A leucine on a loop of the target, a DUF4280 domain-containing protein from Bradyrhizobium, sits at the center of this binding site. The binder is an antibody Fv, and both of its chains reach that residue. All the complexes here are computer models, and every outcome is a prediction, not a measurement.

Target: MPGFLVNLSTTVTCTHQGPAKPTMTAPNVLVMGQPVAMQTSVYVVTLCTLPPPPGANGPCATAPTWFNAAKRVFANGVPVLLQDSQALCIPSGTPLIISANQARVLGM

Starting design: VH: QVQLVQSGAEVKKPGASVKVSCKVSGYSITDYYTHWVRQAPGKGLEWMGGFSLAYDNKIYAQKFQGRVTMTEDTSTDTAYMELSSLRSEDTAVYYCATSLLEDGSGIWFDPWGRGTLVTVSS VL: QSALTQPPSASGSPGQSVTISCTGTSSDNIVLDLVSWYQQHPGKAPKLMIYEATNRPSGVPDRFSGSKSGNTASLTVSGLQAEDEADYYCSSYDTSLNRVVFGTGTKVTVL

A model of the two together, with the target as the first chain:
Amino acid sequence: MPGFLVNLSTTVTCTHQGPAKPTMTAPNVLVMGQPVAMQTSVYVVTLCTLPPPPGANGPCATAPTWFNAAKRVFANGVPVLLQDSQALCIPSGTPLIISANQARVLGM
Amino acid sequence: QVQLVQSGAEVKKPGASVKVSCKVSGYSITDYYTHWVRQAPGKGLEWMGGFSLAYDNKIYAQKFQGRVTMTEDTSTDTAYMELSSLRSEDTAVYYCATSLLEDGSGIWFDPWGRGTLVTVSS
Amino acid sequence: QSALTQPPSASGSPGQSVTISCTGTSSDNIVLDLVSWYQQHPGKAPKLMIYEATNRPSGVPDRFSGSKSGNTASLTVSGLQAEDEADYYCSSYDTSLNRVVFGTGTKVTVL
């Protein structure tokens, strides 16, 4: 399914509005001048407001695993992320949200 | 160019409260997280908390939970930090600092205000 | 518990390089990929020199560079100049405590 490629400038948050940034991108593969994110990119969440136990199961800290990455577009042999790719935060089990992205470069 | 203009120095007695203001100049306060960081004389930097009105996202450092309130007023582009039940160890320079919401982690600060000295003494 | 440790001081002559370390007490909780570095002259507010470990904001000279390896982030000031004499703080995020953490600070002296 086609979707816009995710790069370092893509706005990603947890469902509790904590910003999320990748720990690894492909610096040699640029989309709109920014490195692409890959299926192996672990995202780190900051400033999540979900309480820790016993109040809740937060805060969101990492999102280590992506699914529904691109099927035909790779960076360094790893599928790139698309706007409809999905990841869950640990420990909360809630999804990452991609809320703003570049709108020029599509992949499948 | 974004600038942060802070209110003037304050002298308070133990048990009182202080409310420090930080006016954003050049941009809308809703484009940023606003953080508060203090520095006791001769000491390092200590994060107190951060707030984004646009995301309705507020986190206080646990040390200050229950004593600190951070608010923002979009009509004046001004952030406020109120610290209650003051004690002598609260004597410090209080900085506001911003982190751009777009493309950021929300935890690196540029620019900073010039600081507001709060002195707590009997 | 979670702290970012820096050497208390560092020094160099004009034109030399100085490297300041920033070491987490628990690498699993402190996100070194998100380290920022601040320069603070006496009586002044901190100024952002490096963000997200290696990025330099507009207006910061390229003789300031950031890196990370293992459980340590580093700031290198090359071509040392008199105006580089200041306190330097690293900062990052502790995911277990859900807070911003500042390093202990390093006073850089230009000889």

Numbering runs sequentially along each chain, with no antibody scheme. Binder residues are labeled heavy-chain or light-chain, and the rest belong to the target. That central leucine is Leu47, surrounded by heavy-chain Tyr33, His35, Ile59 and Ile107 and light-chain Tyr93. The starting design is our first lead.

## Round 1

Compared with the current lead, heavy-chain I59F + S105Y + G106Y + light-chain Y93S is predicted to bind far worse. Light-chain Tyr93 lies against Thr46 and Leu47 and hydrogen-bonds to the Leu47 backbone, probably beyond a serine's reach. The added aromatic rings may also crowd this loop. The variant cannot be placed reliably, so the cause is uncertain, and the lead stays.

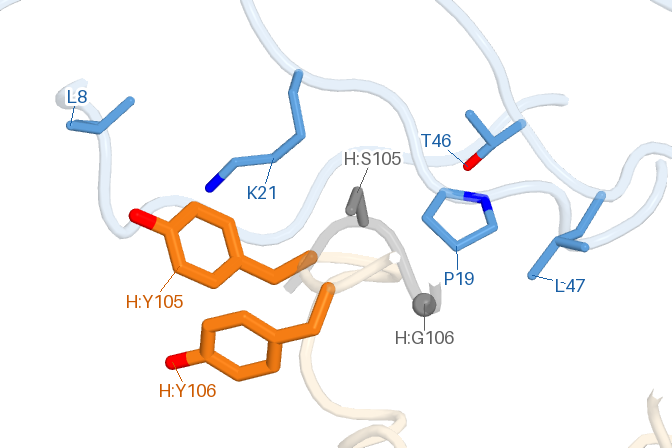
Heavy-chain S105Y + G106Y laid onto the earlier pose near Pro19, Thr46 and Leu47, with old side chains gray, new ones orange and target residues blue. These views use one predicted model apiece and draw its polar contacts as dashes; the description keeps to bonds found in a majority of the models.

## Round 2

Introducing heavy-chain D103I + S105A + light-chain D33Q + L34V severely impairs predicted binding. In the lead, heavy-chain Asp103 and Ser105 make backbone hydrogen bonds to Lys21 and Thr46, while light-chain Asp33 meets Thr23 and light-chain Leu34 meets Lys21. No dependable model shows what becomes of these contacts, and the set is dropped.

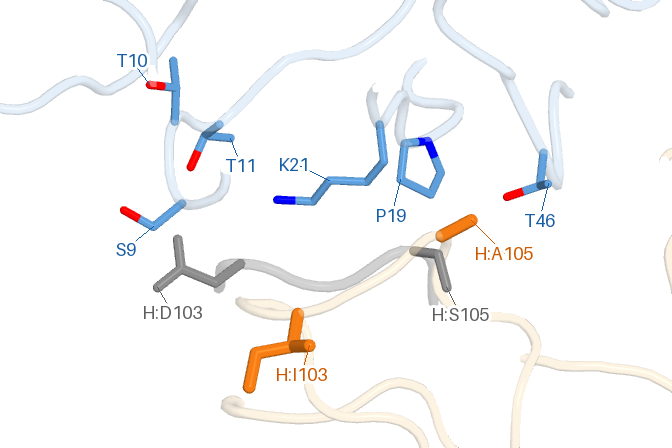
Heavy-chain S105A + D103I with target Ser9, Lys21 and Thr46.

## Round 3

With heavy-chain S99A + light-chain D33E in the sequence, affinity is expected to be about unchanged. Heavy-chain position 99 makes no lasting target contact either way, and the glutamate keeps both the aspartate's charge and its contact with Thr23. The starting design remains the lead.

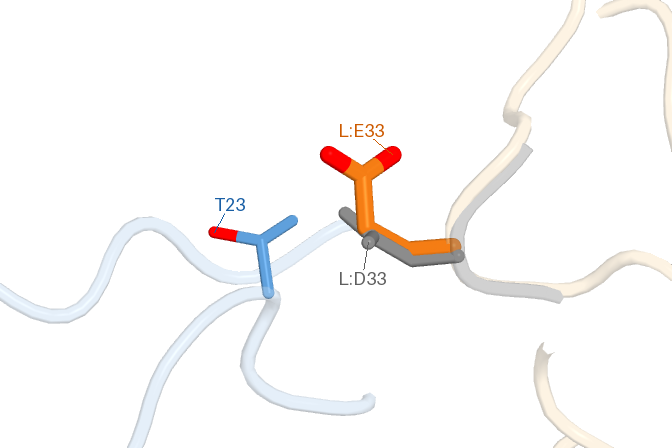
Light-chain D33E beside target Thr23.

## Round 4

The heavy-chain Y33W + G104R + light-chain L34M + N98S variant is predicted to bind better and becomes the current lead. Where heavy-chain Gly104 only grazes Pro19 and Lys21, arginine reaches out to hydrogen-bond with the Ser9 backbone. The flexible light-chain Met34 retains Lys21 and adds Val44 and Thr46.

Heavy-chain Trp33 still covers Pro19 and Leu47 but gives up the tyrosine's bond to the Gln17 backbone. Light-chain Ser98 preserves the bond to the Cys48 backbone and the contact with Pro59. Nearby, heavy-chain Tyr55 shifts from Gln17 to Thr13 and Pro19, and heavy-chain His35 leaves Leu47. Longer reach may explain the gain, but no single replacement can take the credit.

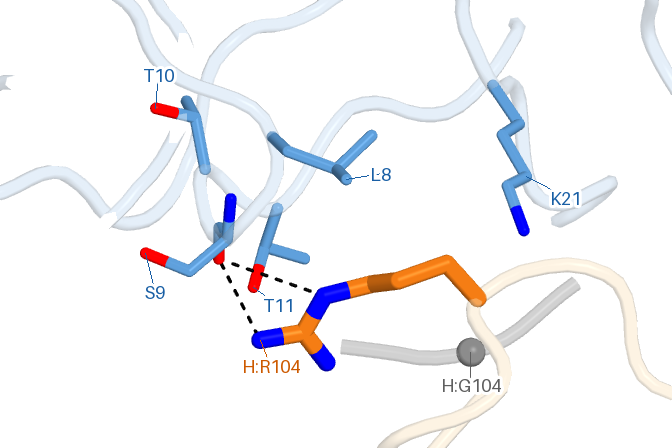
Heavy-chain G104R with target Ser9, Thr11 and Lys21.

## Round 5

Adding heavy-chain D56T + G106Y + light-chain Y93F + S96V sharply weakens modeled binding. Heavy-chain Asp56 and Gly106 and light-chain Ser96 only skim the target in the lead. Light-chain Tyr93 is closely engaged, and phenylalanine lacks the hydroxyl that presumably bonds to the Leu47 backbone. That makes it a suspect, though there is no trustworthy structure to check. None of these is kept.

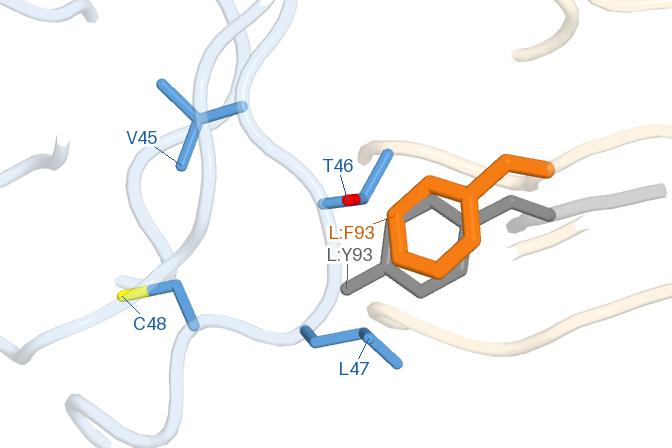
Light-chain Y93F with target Thr46, Leu47 and Cys48.

## Round 6

Once heavy-chain I59Y + D103I + I107Y + light-chain S96I is in place, predicted affinity is much lower. Both original isoleucines rest on Leu47, and heavy-chain Ile107 also meets Thr46, while the other two positions are peripheral. Tyrosines may be too bulky around the leucine, but the variant's binding geometry is unresolved. The lead holds.

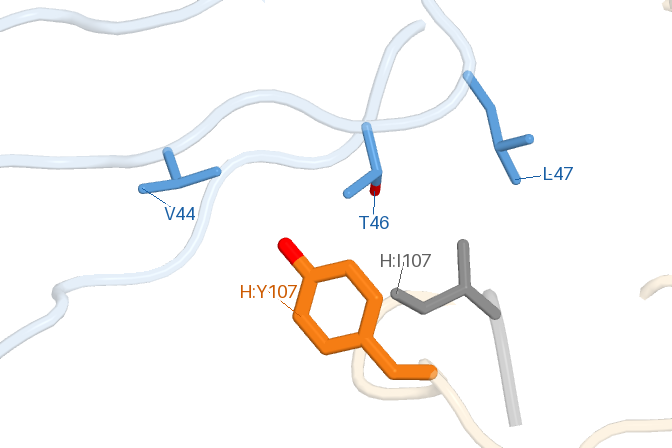
Heavy-chain I107Y laid onto the earlier pose, with Val44, Thr46 and Leu47.

## Round 7

Against the current lead, heavy-chain S99A + G106Y is computed to bind better, and both replacements carry forward. Heavy-chain Gly106 merely brushes Leu47, whereas tyrosine settles against Pro19, and proline rings are good partners for aromatic ones. Heavy-chain His35 regains Leu47, although light-chain Met34 loses Lys21 and light-chain Thr95 loses Ala61.

Heavy-chain Ala99 stays clear of the target, so the tyrosine is the likelier contributor, but an indirect effect of alanine remains possible. The same tyrosine appears in rounds 1 and 5, which suggests that its companions drive those losses.

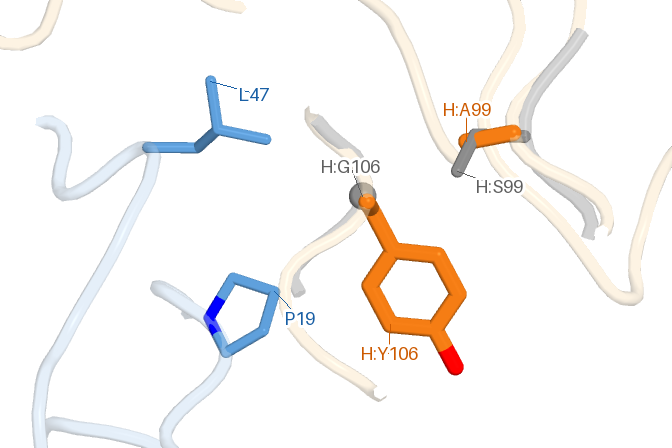
Heavy-chain G106Y + S99A with target Pro19 and Leu47.

## Round 8

In this binder, heavy-chain I59V + Y106P + light-chain S96N + L97G greatly impairs predicted binding. The valine still reaches Leu47, the proline meets Pro19 and Leu47, and the light-chain changes cost only glancing contacts. However, heavy-chain Arg104 loses its hydrogen bonds to Ser9 and Thr11, perhaps because proline's rigid backbone reshapes CDR-H3. The variant is set aside.

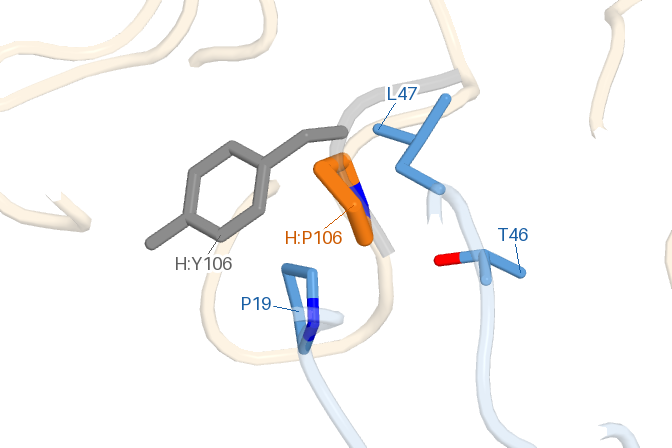
Heavy-chain Y106P with target Pro19, Thr46 and Leu47.

## Round 9

With heavy-chain K58R + R104W + Y106E + light-chain T95E, affinity is expected to be far lower. Heavy-chain Glu106 keeps Pro19 and forms a salt bridge with Lys21, and light-chain Glu95 rests on Ala61. But the tryptophan abandons arginine's bonds to Ser9 and Thr11, and heavy-chain Ser105 and Ile107 lose interactions with Thr46. A new charge pair apparently cannot repay those losses, so the lead stands.

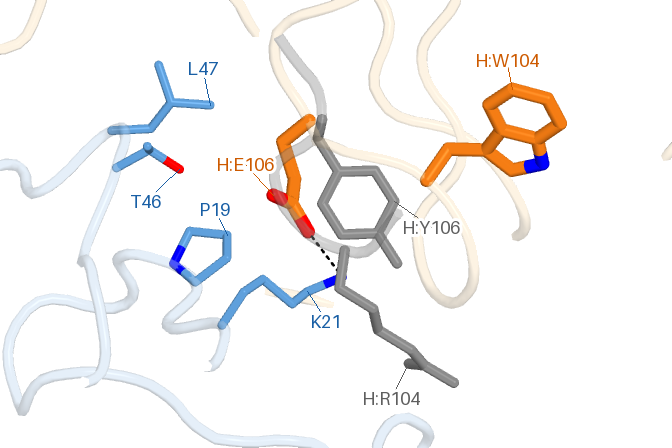
Heavy-chain R104W + Y106E near Pro19, Lys21 and Thr46, with the old binder laid onto the new pose.

## Round 10

The heavy-chain D103G + I107K + light-chain L32F + Y93E variant is predicted to bind far worse than the current lead. Heavy-chain Ile107 and light-chain Tyr93 both cover Thr46 and Leu47, and burying charges beside a leucine is usually costly. This remains an inference, since no convincing complex emerges, and the set is discarded.

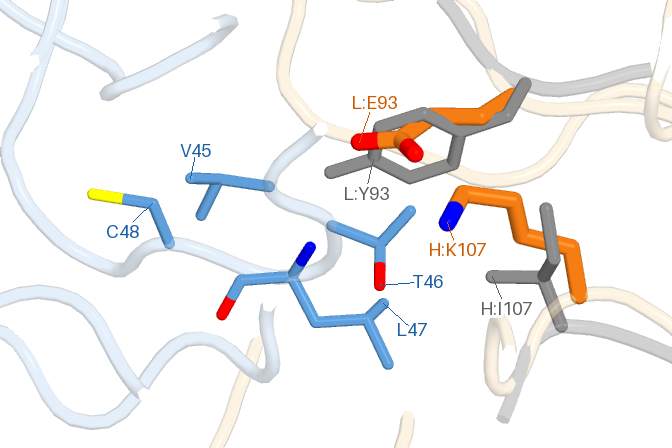
Light-chain Y93E + heavy-chain I107K laid onto the earlier pose, with Thr46 and Leu47.

## Round 11

Introducing heavy-chain Y55K + Y106I strongly reduces computed binding. Both tyrosines lie against Pro19, and heavy-chain Tyr55 also contacts Thr13. Removing the rings together plausibly strips the proline of much of its cover, though the new side chains cannot be located with confidence. Both tyrosines stay.

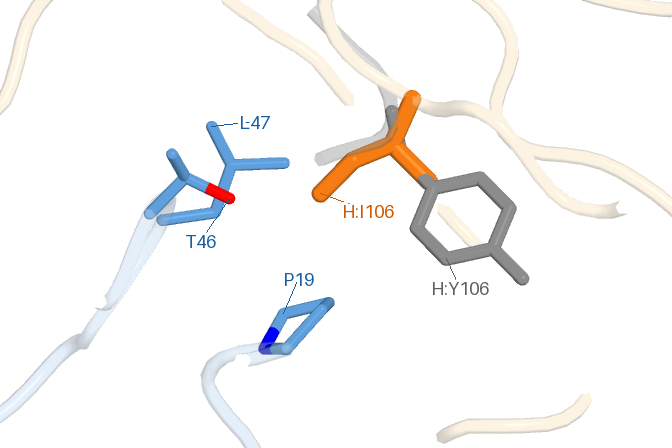
Heavy-chain Y106I with target Pro19, Thr46 and Leu47.

## Round 12

Once heavy-chain D103L + light-chain E52Y + Y93F + L97I is in the sequence, predicted affinity falls steeply. Light-chain Glu52 forms a salt bridge with Lys21 that a neutral tyrosine cannot reproduce, and light-chain Tyr93 again loses its hydroxyl. Either could matter, but the modeled complex is too uncertain to say. The lead is unchanged.

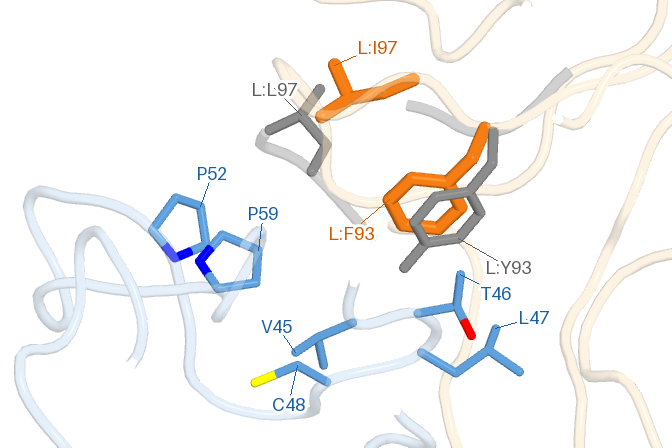
Light-chain Y93F + L97I laid onto the earlier pose, with Leu47, Pro52 and Pro59.

## Round 13

Set against the current lead, heavy-chain Y55N + D56G + N57F + R104G has far worse modeled binding. Heavy-chain Asn55 trades contact with Thr13 and Pro19 for a hydrogen bond to Gln17. Heavy-chain Phe57 leans on Thr49 but forfeits asparagine's bonds to the Gln17 and Leu47 backbone, and heavy-chain Gly104 no longer reaches Ser9 or Thr11. The lost polar anchors probably outweigh the gains, and nothing carries forward.

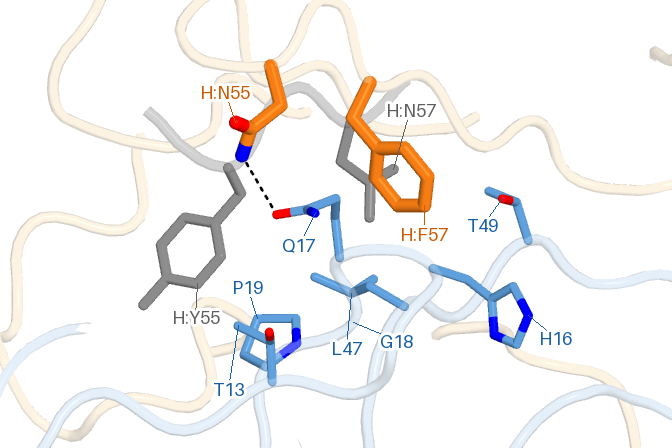
Heavy-chain N57F + Y55N with target Thr13, Gln17, Pro19, Leu47 and Thr49.

## Round 14

Adding heavy-chain I107T + light-chain L32I + Y93T + S98D is predicted to impair binding severely. The threonines offer Thr46 and Leu47 less nonpolar surface, and aspartate puts a charge where light-chain Ser98 bonds to the Cys48 backbone. Without a credible structure these are only chemical expectations. The lead remains.

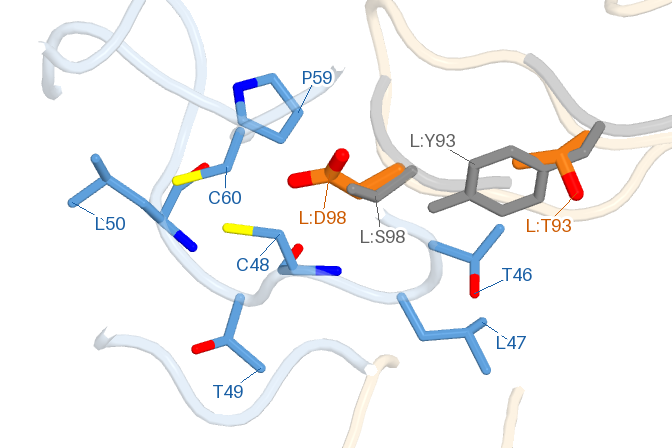
Light-chain Y93T + S98D laid onto the earlier pose, with Leu47, Cys48 and Pro59.

## Round 15

With heavy-chain R104I + light-chain E52N + T95S + S98A, expected affinity is much lower. Heavy-chain Ile104 loses the bonds to Ser9 and Thr11, light-chain Asn52 loses the Lys21 salt bridge, and light-chain Ala98 keeps Pro59 but drops the Cys48 bond. Light-chain position 95 remains marginal. The combined polar losses likely explain the decline, and the variant is not kept.

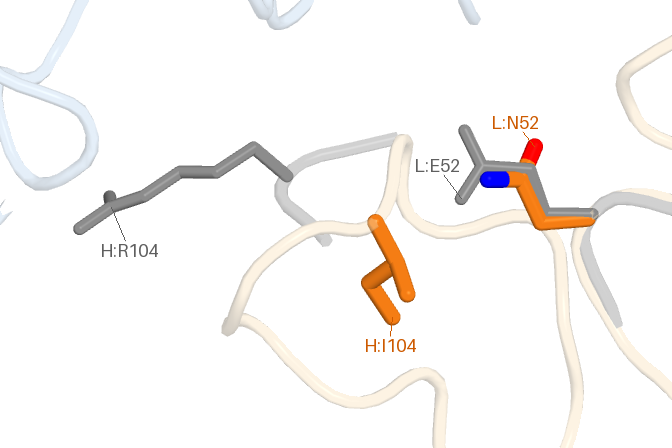
Heavy-chain R104I + light-chain E52N, with the old binder laid onto the new pose.

## What this target wants

The best design is the round 7 lead, predicted to bind far better than the start. It carries heavy-chain Y33W + S99A + G104R + G106Y + light-chain L34M + N98S.

Final design: VH: QVQLVQSGAEVKKPGASVKVSCKVSGYSITDYWTHWVRQAPGKGLEWMGGFSLAYDNKIYAQKFQGRVTMTEDTSTDTAYMELSSLRSEDTAVYYCATALLEDRSYIWFDPWGRGTLVTVSS VL: QSALTQPPSASGSPGQSVTISCTGTSSDNIVLDMVSWYQQHPGKAPKLMIYEATNRPSGVPDRFSGSKSGNTASLTVSGLQAEDEADYYCSSYDTSLSRVVFGTGTKVTVL

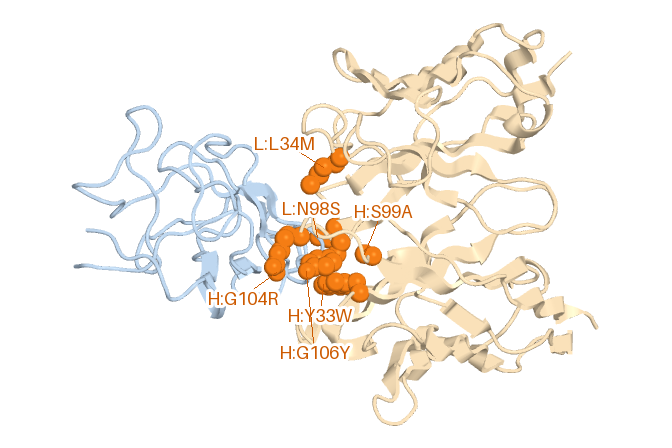
The whole final complex, with the target pale blue, the binder pale orange and side chains that differ from the start as orange spheres.

The predictions favor an uncharged, close-fitting pocket for Leu47, built from heavy-chain Trp33, His35, Ile59 and Ile107 and light-chain Tyr93. Around Pro19 they favor aromatic rings, at heavy-chain positions 33, 55 and 106.

They also favor hydrogen-bonding side chains that reach the target's backbone: heavy-chain Asn57 for Gln17 and Leu47, light-chain Tyr93 for Leu47, and serine or asparagine at light-chain position 98 for Cys48. The long heavy-chain Arg104 serves Ser9 and Thr11, while acidic light-chain Glu52 pairs with Lys21.

Because the replacements come in groups, the warnings are tentative. Every variant that alters light-chain Tyr93 or heavy-chain Ile107, or removes heavy-chain Arg104, is predicted to bind far worse. The same holds for heavy-chain Asp103, although its faint contact in later leads does not explain why. The predictions argue against charge or extra bulk at the isoleucines beside Leu47, against proline at heavy-chain position 106, and against giving up the final design's hydrogen bonds for nonpolar side chains.